# Substitutions in an antibody Fv against a Bacteroides protein domain

The binder covers a surface built around a strand with an accessible backbone edge. On one side of that strand lie aromatic and aliphatic side chains, some contributed by a helix, and nearby loops add acidic groups and backbone hydrogen-bonding partners. The target is a large polyvalent protein-associated domain-containing protein from unclassified Bacteroides, and the sequence used may be a single domain of it.

Target sequence: MNELYLLEYSEEQRCFNFNNGNSEENSHGYKSLGKHTWEECTAFIEYMKNKYNDSDYPLLDEVKKDYSSFTNQ

Starting antibody Fv: VH: QVQLQESGPGLVKPSETLSLTCTVSGYSIGRGYYWNWIRQPFGKGLEWMGYISSRGRTKFNPSLKNRVTISRDTSKNQFSLKLSSVTAADTAVYYCARLSYFPAFAYWGQGTTVTVSS VL: DIQMTQSPSSLSASVGDRVTITCRASQDINNKLNWYQQKPGKAPKLLIYYASVLESGVPSRFSGSGSGTDYTFTISSLQPEDIATYFCQQSYSSPSTFGGGTKLEIK

Predicted starting complex, target first:
């Protein structure tokens, strides 16, 4: 079975985070981008790193838009 | 490119206040991220001292027993460290640092050595 | 505070050797474990985050593994430029804490 991970993003910290797929709460200051396989989480992170040059990550609304674009490919 | 640079006196007398400034270029400190101070005492590992957020909120390592203050001047794009009542144990290299896309420090200043000595 | 116990404190190895460094947390840190390389006179450089994910531009000879309280950092084939001190760091709970470091030397 593929384990799921909770993918999260903090707008203020401009950081992603992962949590155990059994987690019922987001990390403090983080918002959920849903539960995904490890491969899906890491692929999205790589997509974001390429798009933003790993230095100025966007606000949450744009991250959600990027995630929707990524998943529709 | 985001760059961080520490500045301040390299020598501080015991019982006085250590004061350092980090100047940031390539990114506005009021826009995002947490802005951190981390030190490395000689012969010891790294110690996280605290941060100031892009909105001015602070958090400090309790092990420093309320001796630490972090402030900022967004017009100069600087954030600063004060450590009160210093002793020889506070002799260290002091770094300013920022997280990257994950809770890990990917951006560091070059470090500045502060010696506490009479 | 979460204590990070790193071993060994120093290590000497030959070019081409497999090098293993361990880090033990005083409680489960849910893979929120980072590894840094620090060369003399320089700031730390992030190598690995979330226990096993390589930072961009980091050579594939570096790897990390582990879970719970026990984590391992490996250099599969030691190169001369890998002379450095290596540190682990937990980012699970504030205050973030670092291991004591492992000084790696080439024979």
């Amino acid at each position: 079975m593929n384990e799921l991970y909770l993918l999260e993003y903090s707008e203020e910290q401009r950081c992603f985070n992962f949590n155990n797929g059994n987690s019922e709460e987001n990390s403090h200051g983080y918002k959920s981008l849903g539960k995904h396989t490890w491969e899906e989480c890491t692929a999205f992170i790589e997509y974001m790193k390429n798009k933003y040059n790993d230095s100025d990550y966007p606000l949450l609304d744009e991250v959600k838009k990027d995630y929707s674009s990524f998943t529709n490919q | 490119q985001v760059q961080l640079q520490e500045s301040g006196p390299g020598l501080v007398k015991p019982s006085e206040t250590l004061s350092l400034t980090c100047t940031v270029s390539g990114y506005s400190i009021g826009r995002g991220y947490y802005w951190n101070w981390i030190r490395q005492p000689f012969g010891k590992g790294l110690e996280w001292m605290g941060y100031i957020s892009s909105r001015g909120r602070t958090k400090f390592n309790p092990s420093l027993k309320n001796r630490v203050t972090i402030s900022r001047d967004t017009s100069k794009n600087q954030f600063s460290l004060k450590l009160s009542s210093v002793t020889a144990a506070d002799t260290a290299v002091y770094y300013c640092a920022r997280l990257s896309y994950f809770p890990a420090f990917a951006y560091w200043g070059q470090g500045t050595t502060v010696t506490v000595s009479s | 505070d979460i204590q990070m116990t790193q071993s060994p404190s120093s290590l000497s190895a030959s070019v081409g050797d497999r090098v293993t460094i361990t880090c033990r947390a005083s409680q489960d840190i849910n893979n929120k474990l980072n590894w840094y390389q620090q060369k003399p006179g320089k700031a730390p450089k992030l190598l690995i985050y979330y226990a096993s994910v390589l930072e961009s531009g980091v050579p594939s000879r570096f790897s990390g593994s582990g879970s719970g309280t026990d984590y391992t950092f490996t250099i599969s084939s030691l190169q001369p430029e890998d002379i450095a001190t290596y540190f682990c760091q937990q980012s699970y709970s504030s205050p973030s804490t670092f291991g004591g470091g492992t000084k790696l030397e080439i024979k």

Nothing here has been measured: all structures and outcomes are computed predictions. Residues are numbered sequentially along each chain, without an antibody numbering scheme.

In the starting model, heavy-chain Y101 in CDR-H3 pairs its backbone with that of target F16, while heavy-chain F102 lies across target F16, N17 and F18. CDR-H1 reaches target E12 to R14 and the loop around target D56, and CDR-H2 meets target E12. The light chain covers target N17 to N19 and W38, and also reaches target K49. Each mutant is made from, and compared with, the best design so far, called the incumbent.

## 1. Heavy-chain F102K and light-chain Y50F

Judged against the starting design, heavy-chain F102K with light-chain Y50F confers greatly diminished predicted binding. The original rings share target F18, with the phenylalanine also covering target F16 and N17 and the tyrosine meeting target W38. The mutant cannot be placed reliably on the target. A charged lysine on this largely nonpolar patch is a plausible cause, though the lost tyrosine hydroxyl may also matter. Neither substitution is kept.

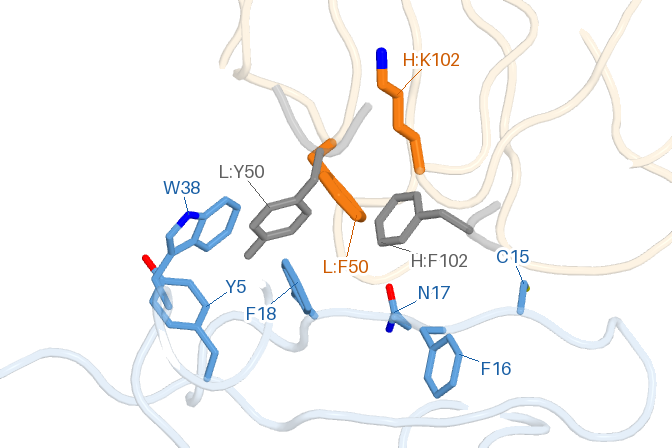
Light-chain Y50F and heavy-chain F102K near target F16, N17, F18 and W38, with old side chains gray, new ones orange and target residues blue. Dashes in these pictures mark polar contacts in a single prediction; the text follows the consensus of the predictions, so the two can differ.

## 2. Heavy-chain Y33M and F102L

Modelled with the target, the heavy-chain Y33M and F102L mutant is seemingly a much weaker binder. Heavy-chain Y33 rests against target Q13 and R14 and hydrogen-bonds to the backbone of target S55 and Y57. Methionine has no hydroxyl for such bonds, and leucine lacks the flat face that heavy-chain F102 lays on the strand. No dependable pose emerges, so either loss could be responsible. The starting design stays.

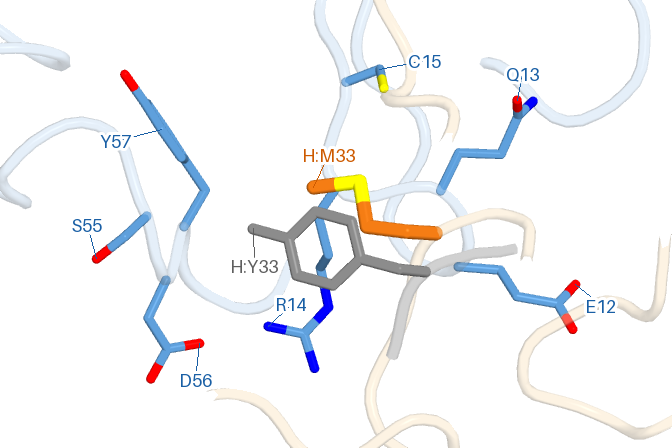
Heavy-chain Y33M, laid onto the earlier design's pose, with target E12, Q13, R14, S55 and Y57.

## 3. Heavy-chain G32T and P103L

With heavy-chain G32T and P103L, the binder is predicted to hold the target far less firmly. The glycine only grazes target E12 and R14, as the proline does target C15 to N17 and Y30, and the mutant's placement is uncertain. Such light contacts explain little. Both residues have unusual backbone preferences, so replacing them may reshape their loops or crowd the interface. The pair is dropped.

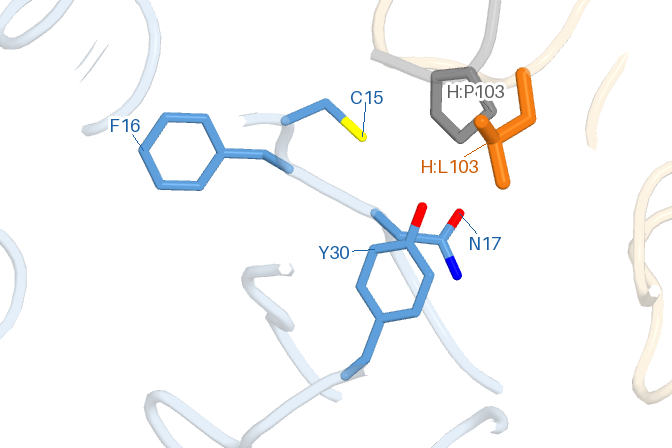
Heavy-chain P103L beside target C15, F16, N17 and Y30.

## 4. Heavy-chain Y33H and L99V

Heavy-chain Y33H with L99V leaves the predicted hold on the target tighter than the incumbent's. Histidine preserves the backbone pairing with target E12 and the packing against target Q13 and R14. It exchanges tyrosine's hydrogen bonds to the backbone of target S55 and Y57 for a bond to the backbone of target Q13. Valine meets target C15, as leucine does. A compact polar ring may suit this backbone-lined site, but the smaller aliphatic residue could equally contribute. Both substitutions are carried forward.

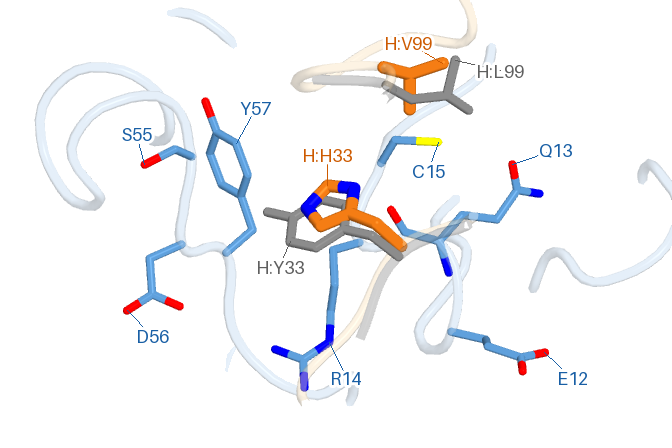
Heavy-chain Y33H and L99V with target E12, Q13, R14, C15, S55 and Y57.

## 5. Heavy-chain Y27L and S53V

The prediction for heavy-chain Y27L with S53V is a probable large impairment. Leucine lies against target S55 in place of the tyrosine's contact with target D56. Valine still touches target E12 but cannot supply serine's hydrogen bond, and heavy-chain V99 loses its packing against target C15. A nonpolar branch beside a carboxylate is plausibly costly, although this mutant does not isolate that effect. The incumbent stands.

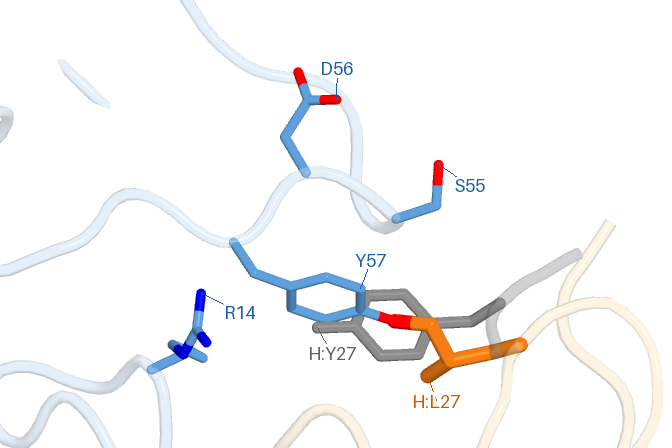
Heavy-chain Y27L near target R14, S55, D56 and Y57.

## 6. Heavy-chain Y27L and light-chain V53P

The mutant carrying heavy-chain Y27L and light-chain V53P is expected to bind less avidly than the incumbent. Leucine again trades target D56 for S55, while proline meets target T42 instead of W38. The whole pose shifts. Heavy-chain Y101 gains packing against target R14 and F16, and light-chain N30 against target N20.

Heavy-chain R31 escapes the like charge of target R14, but loses its backbone hydrogen bond to that residue and its salt bridge to target D56. Both mutants with heavy-chain Y27L fare worse, which suggests that the ring beside target D56 is useful. Neither substitution is retained.

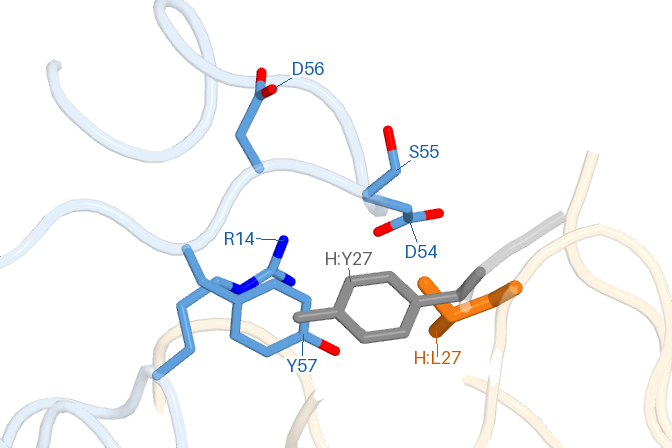
Heavy-chain Y27L with target R14 and the target loop from D54 to Y57.

## 7. Heavy-chain R98F and P103A

Against the incumbent, heavy-chain R98F with P103A confers sharply diminished computed binding. The arginine only skims target D54 and S55, the proline makes similarly slight contact with the strand, and the mutant has no trustworthy pose. Direct contacts do not account for so large a loss. These residues may instead support the shape of CDR-H3. The incumbent is unchanged.

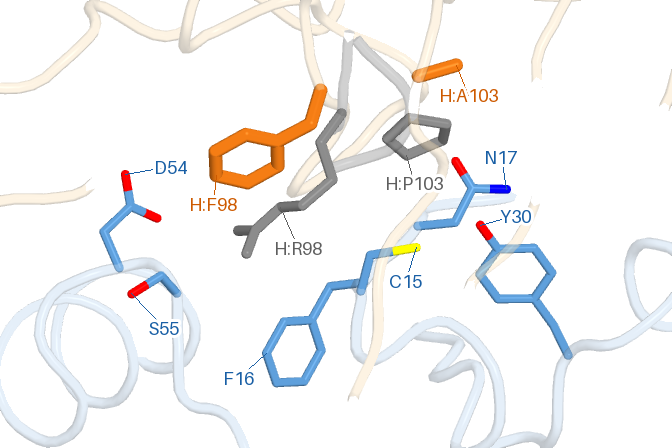
Heavy-chain P103A and R98F with target C15, F16, N17, Y30, D54 and S55.

## 8. Heavy-chain R57F and light-chain S56G

In the modelled complex, the mutant with heavy-chain R57F and light-chain S56G seems about the same as a binder. Phenylalanine gives up arginine's salt bridge and scarcely reaches target E12, while glycine gives up serine's hydrogen bond to target K49. Both polar contacts appear dispensable, perhaps because water competes well for these charged groups. The pair is not adopted.

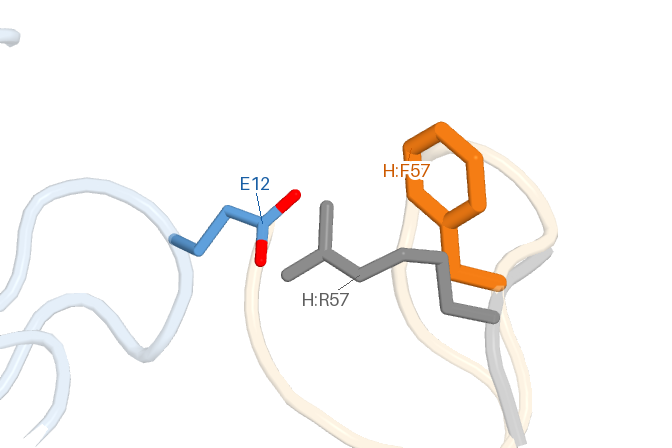
Heavy-chain R57F beside target E12.

## 9. Heavy-chain R57S and S100G

With heavy-chain R57S and S100G, the binder is predicted to grip the target more firmly. The salt bridge to target E12 goes again, and this time heavy-chain Y34 gains a hydrogen bond to that glutamate. Glycine gives up serine's hydrogen bond to target D54 and only brushes target R14, C15 and S55.

The contacts alone do not explain the gain. Glycine may let CDR-H3 settle more comfortably, or removing the long arginine may free target E12 for another partner. Both substitutions join the incumbent.

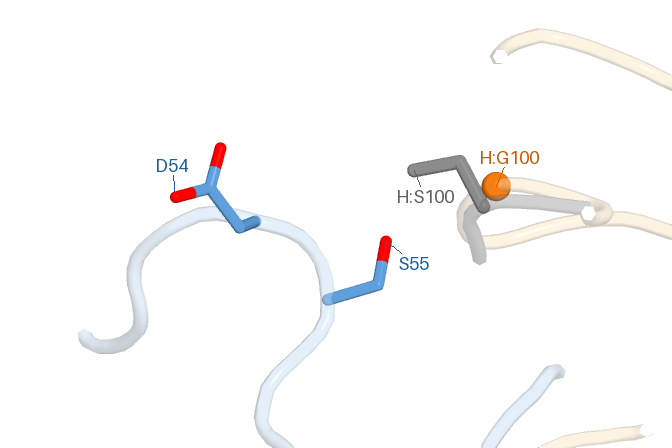
Heavy-chain S100G near target D54 and S55.

## 10. Heavy-chain R98S and F102I

Heavy-chain R98S with F102I leaves the computed hold on the target much looser. In the current incumbent, the arginine hydrogen-bonds to the backbone of target D54, and the phenylalanine spans target F16 to F18. The mutant finds no convincing placement. Serine is probably too short for the arginine's bond, and branched isoleucine may fit the strand poorly despite being hydrophobic. Both are discarded.

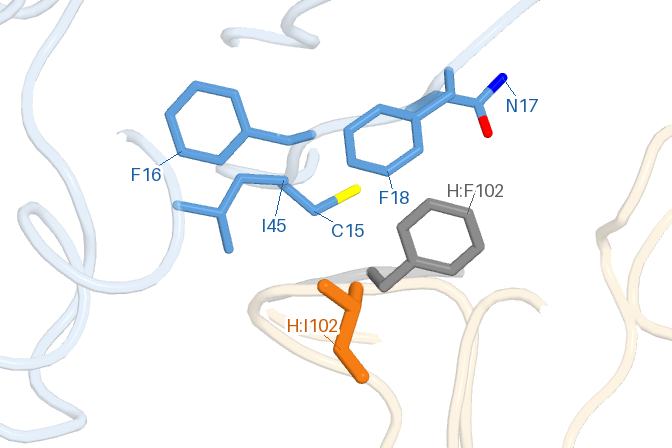
Heavy-chain F102I with target C15, F16, N17, F18 and I45.

## 11. Heavy-chain R55Y and Y101F

For heavy-chain R55Y with Y101F, a large impairment is the predicted result. The new tyrosine lies against target E12, which the arginine hardly reaches. Phenylalanine keeps the backbone pairing with target F16 and the packing against target I45, K49 and Y57, but loses the hydrogen bond to target K49 and the backbone hydrogen bond to target S55. Heavy-chain H33 also loses its bond to target S55. Weaker attachment to that loop may contribute, as may an aromatic ring beside the glutamate. The incumbent remains.

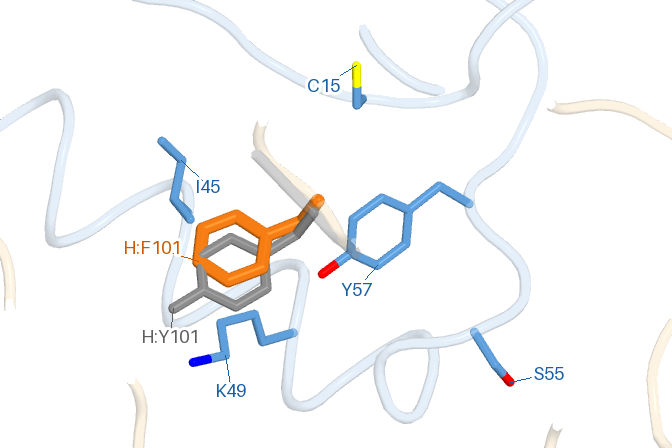
Heavy-chain Y101F among target C15, I45, K49, S55 and Y57.

## 12. Heavy-chain H33Y and light-chain Y50H

The mutant with heavy-chain H33Y and light-chain Y50H should, by prediction, bind far less avidly than the incumbent. The restored tyrosine keeps the pairing with target E12 and the packing against target Q13 and R14, but lacks the bonds that histidine now makes to the backbone of target Q13 and S55. Light-chain H50 still contacts target F18 and W38.

Nearby, heavy-chain V2 and R98 release target D54, and heavy-chain Y101 loses its bond to target S55. Heavy-chain Y101 and Y107 pick up target D54, and heavy-chain F102 gains target I45. The result fits a preference for histidine at heavy-chain position 33, though a smaller, more polar light-chain ring could also be at fault. Neither substitution is kept.

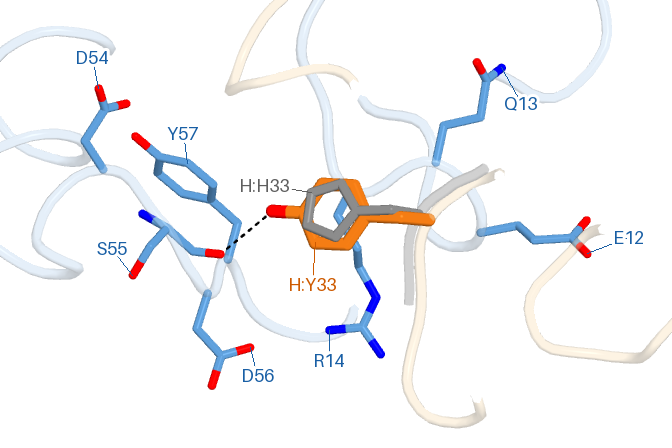
Heavy-chain H33Y with target E12 to R14 and D54 to Y57.

## 13. Heavy-chain Y27H and P103L

Judged against the incumbent, heavy-chain Y27H with P103L confers much poorer predicted binding. The tyrosine rests on target D56 and the proline now rests on target N17, while the mutant's contacts cannot be assigned with confidence. Every replacement of this proline so far accompanies an unreliable pose. That suggests a structural role, although a second substitution is always present. The incumbent stays.

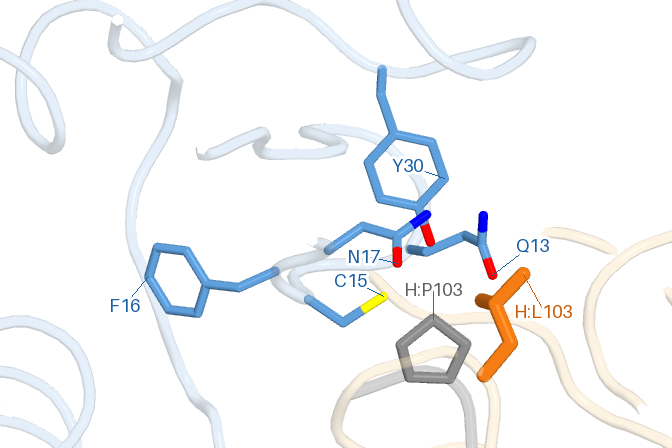
Heavy-chain P103L, superimposed on the earlier design's pose, with target Q13, C15, F16, N17 and Y30.

## 14. Heavy-chain R55K and Y101F

Modelled in complex, the heavy-chain R55K and Y101F mutant is seemingly a weaker binder. Lysine, like arginine, makes only marginal contact with target E12. Phenylalanine retains the backbone pairing with target F16 but shifts its packing from target I45 toward F16, M48 and P58, again without the bonds to target K49 and S55.

Heavy-chain H33 loses its packing against target Q13 and its bond to target S55, and meets target Y57 instead. Heavy-chain V2 leaves target D54 and, along with heavy-chain Y27, touches target S55. Since the lysine change is conservative, the phenylalanine is the likelier cause. The pair is set aside.

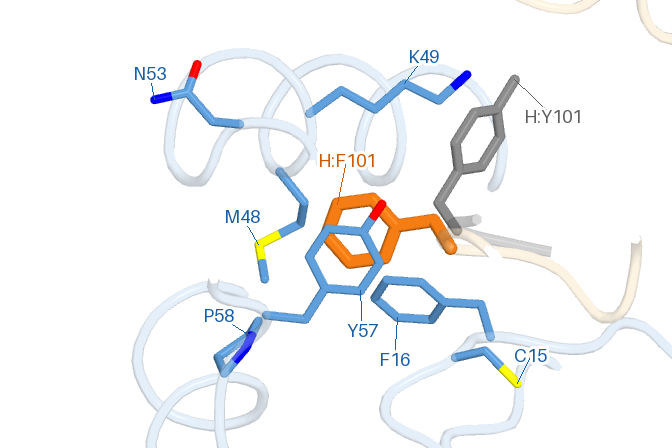
Heavy-chain Y101F with target F16, M48, K49, Y57 and P58.

## 15. Heavy-chain Y101Q and light-chain V53I

With heavy-chain Y101Q and light-chain V53I, the binder is expected to hold the target about as firmly. Glutamine keeps the backbone bonds to target F16 and S55 and the packing against target K49 and Y57. It loses the contact with target I45 and the hydrogen bond to target K49. Isoleucine meets target W38, as valine does.

Unless isoleucine is compensating, neither the ring nor the bond to target K49 is essential. The phenylalanine mutants may therefore suffer more from losing their bonds to target S55. The incumbent is retained.

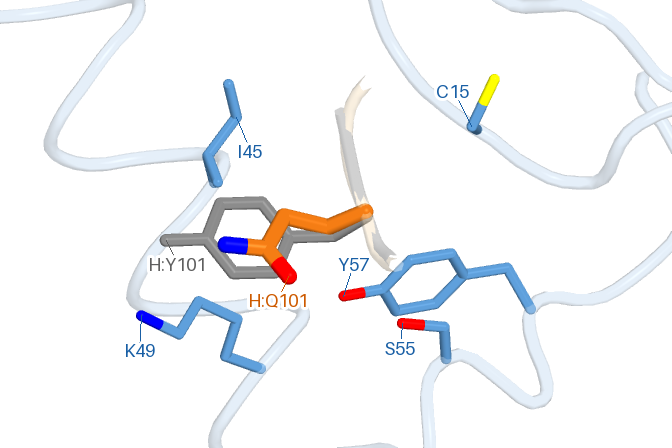
Heavy-chain Y101Q among target C15, I45, K49, S55 and Y57.

## 16. Heavy-chain S53N and R55N

Heavy-chain S53N with R55N leaves the predicted hold about as it is in the incumbent. Heavy-chain N53 loses serine's hydrogen bond and barely reaches target E12, and heavy-chain N55 has no consistent target contact. The serine's bond thus looks dispensable, so the earlier loss with heavy-chain S53V more likely reflects valine's nonpolar branch or the accompanying heavy-chain Y27L. Neither asparagine is carried forward.

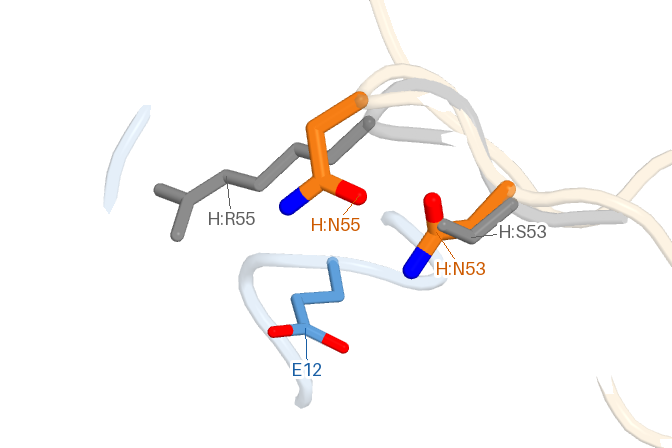
Heavy-chain S53N and R55N beside target E12.

## The resulting design

The best design is mutant 9, which carries heavy-chain Y33H, R57S, L99V and S100G with an unchanged light chain. It is predicted to bind far better than the starting design, with moderate confidence in the modelled interface.

Final sequence: VH: QVQLQESGPGLVKPSETLSLTCTVSGYSIGRGHYWNWIRQPFGKGLEWMGYISSRGSTKFNPSLKNRVTISRDTSKNQFSLKLSSVTAADTAVYYCARVGYFPAFAYWGQGTTVTVSS VL: DIQMTQSPSSLSASVGDRVTITCRASQDINNKLNWYQQKPGKAPKLLIYYASVLESGVPSRFSGSGSGTDYTFTISSLQPEDIATYFCQQSYSSPSTFGGGTKLEIK

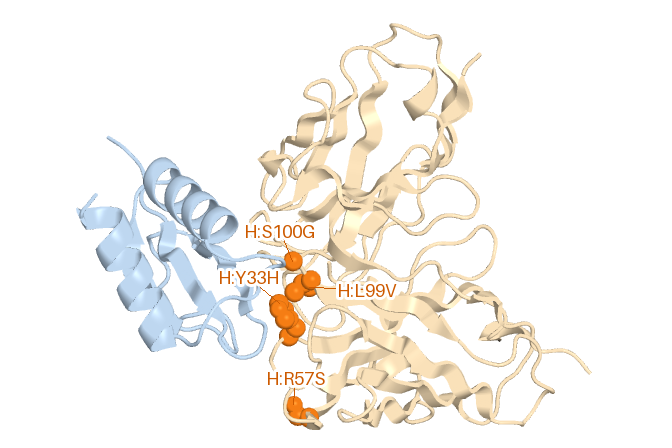
The whole final complex, with the target pale blue, the binder pale orange and the side chains that differ from the start as orange spheres.

## What this target wants from a binder

The predictions favor a CDR-H3 that pairs its backbone with target F16 and covers the adjoining strand. Heavy-chain position 101 accepts tyrosine or glutamine, both of which keep a backbone bond to target S55. The favored neighbors are a flat phenylalanine at heavy-chain 102, proline at 103 and arginine at 98. Light-chain Y50, with valine or isoleucine at light-chain 53, covers the aromatic patch of target F18 and W38.

Around this core, the predictions favor tyrosine at heavy-chain 27 against target D56, and smaller residues in two heavy-chain pairs: H33 with V99, and S57 with G100. Because all substitutions come in pairs, preferences at single positions remain inferences. The salt bridge to target E12 and the individual hydrogen bonds to target K49 appear optional.

The predictions argue against lysine or aliphatic residues at heavy-chain 102, phenylalanine at heavy-chain 101, and replacing heavy-chain Y27, R98 or P103 or light-chain Y50. Valine at heavy-chain 53 and proline at light-chain 53 are also suspect, on thinner evidence.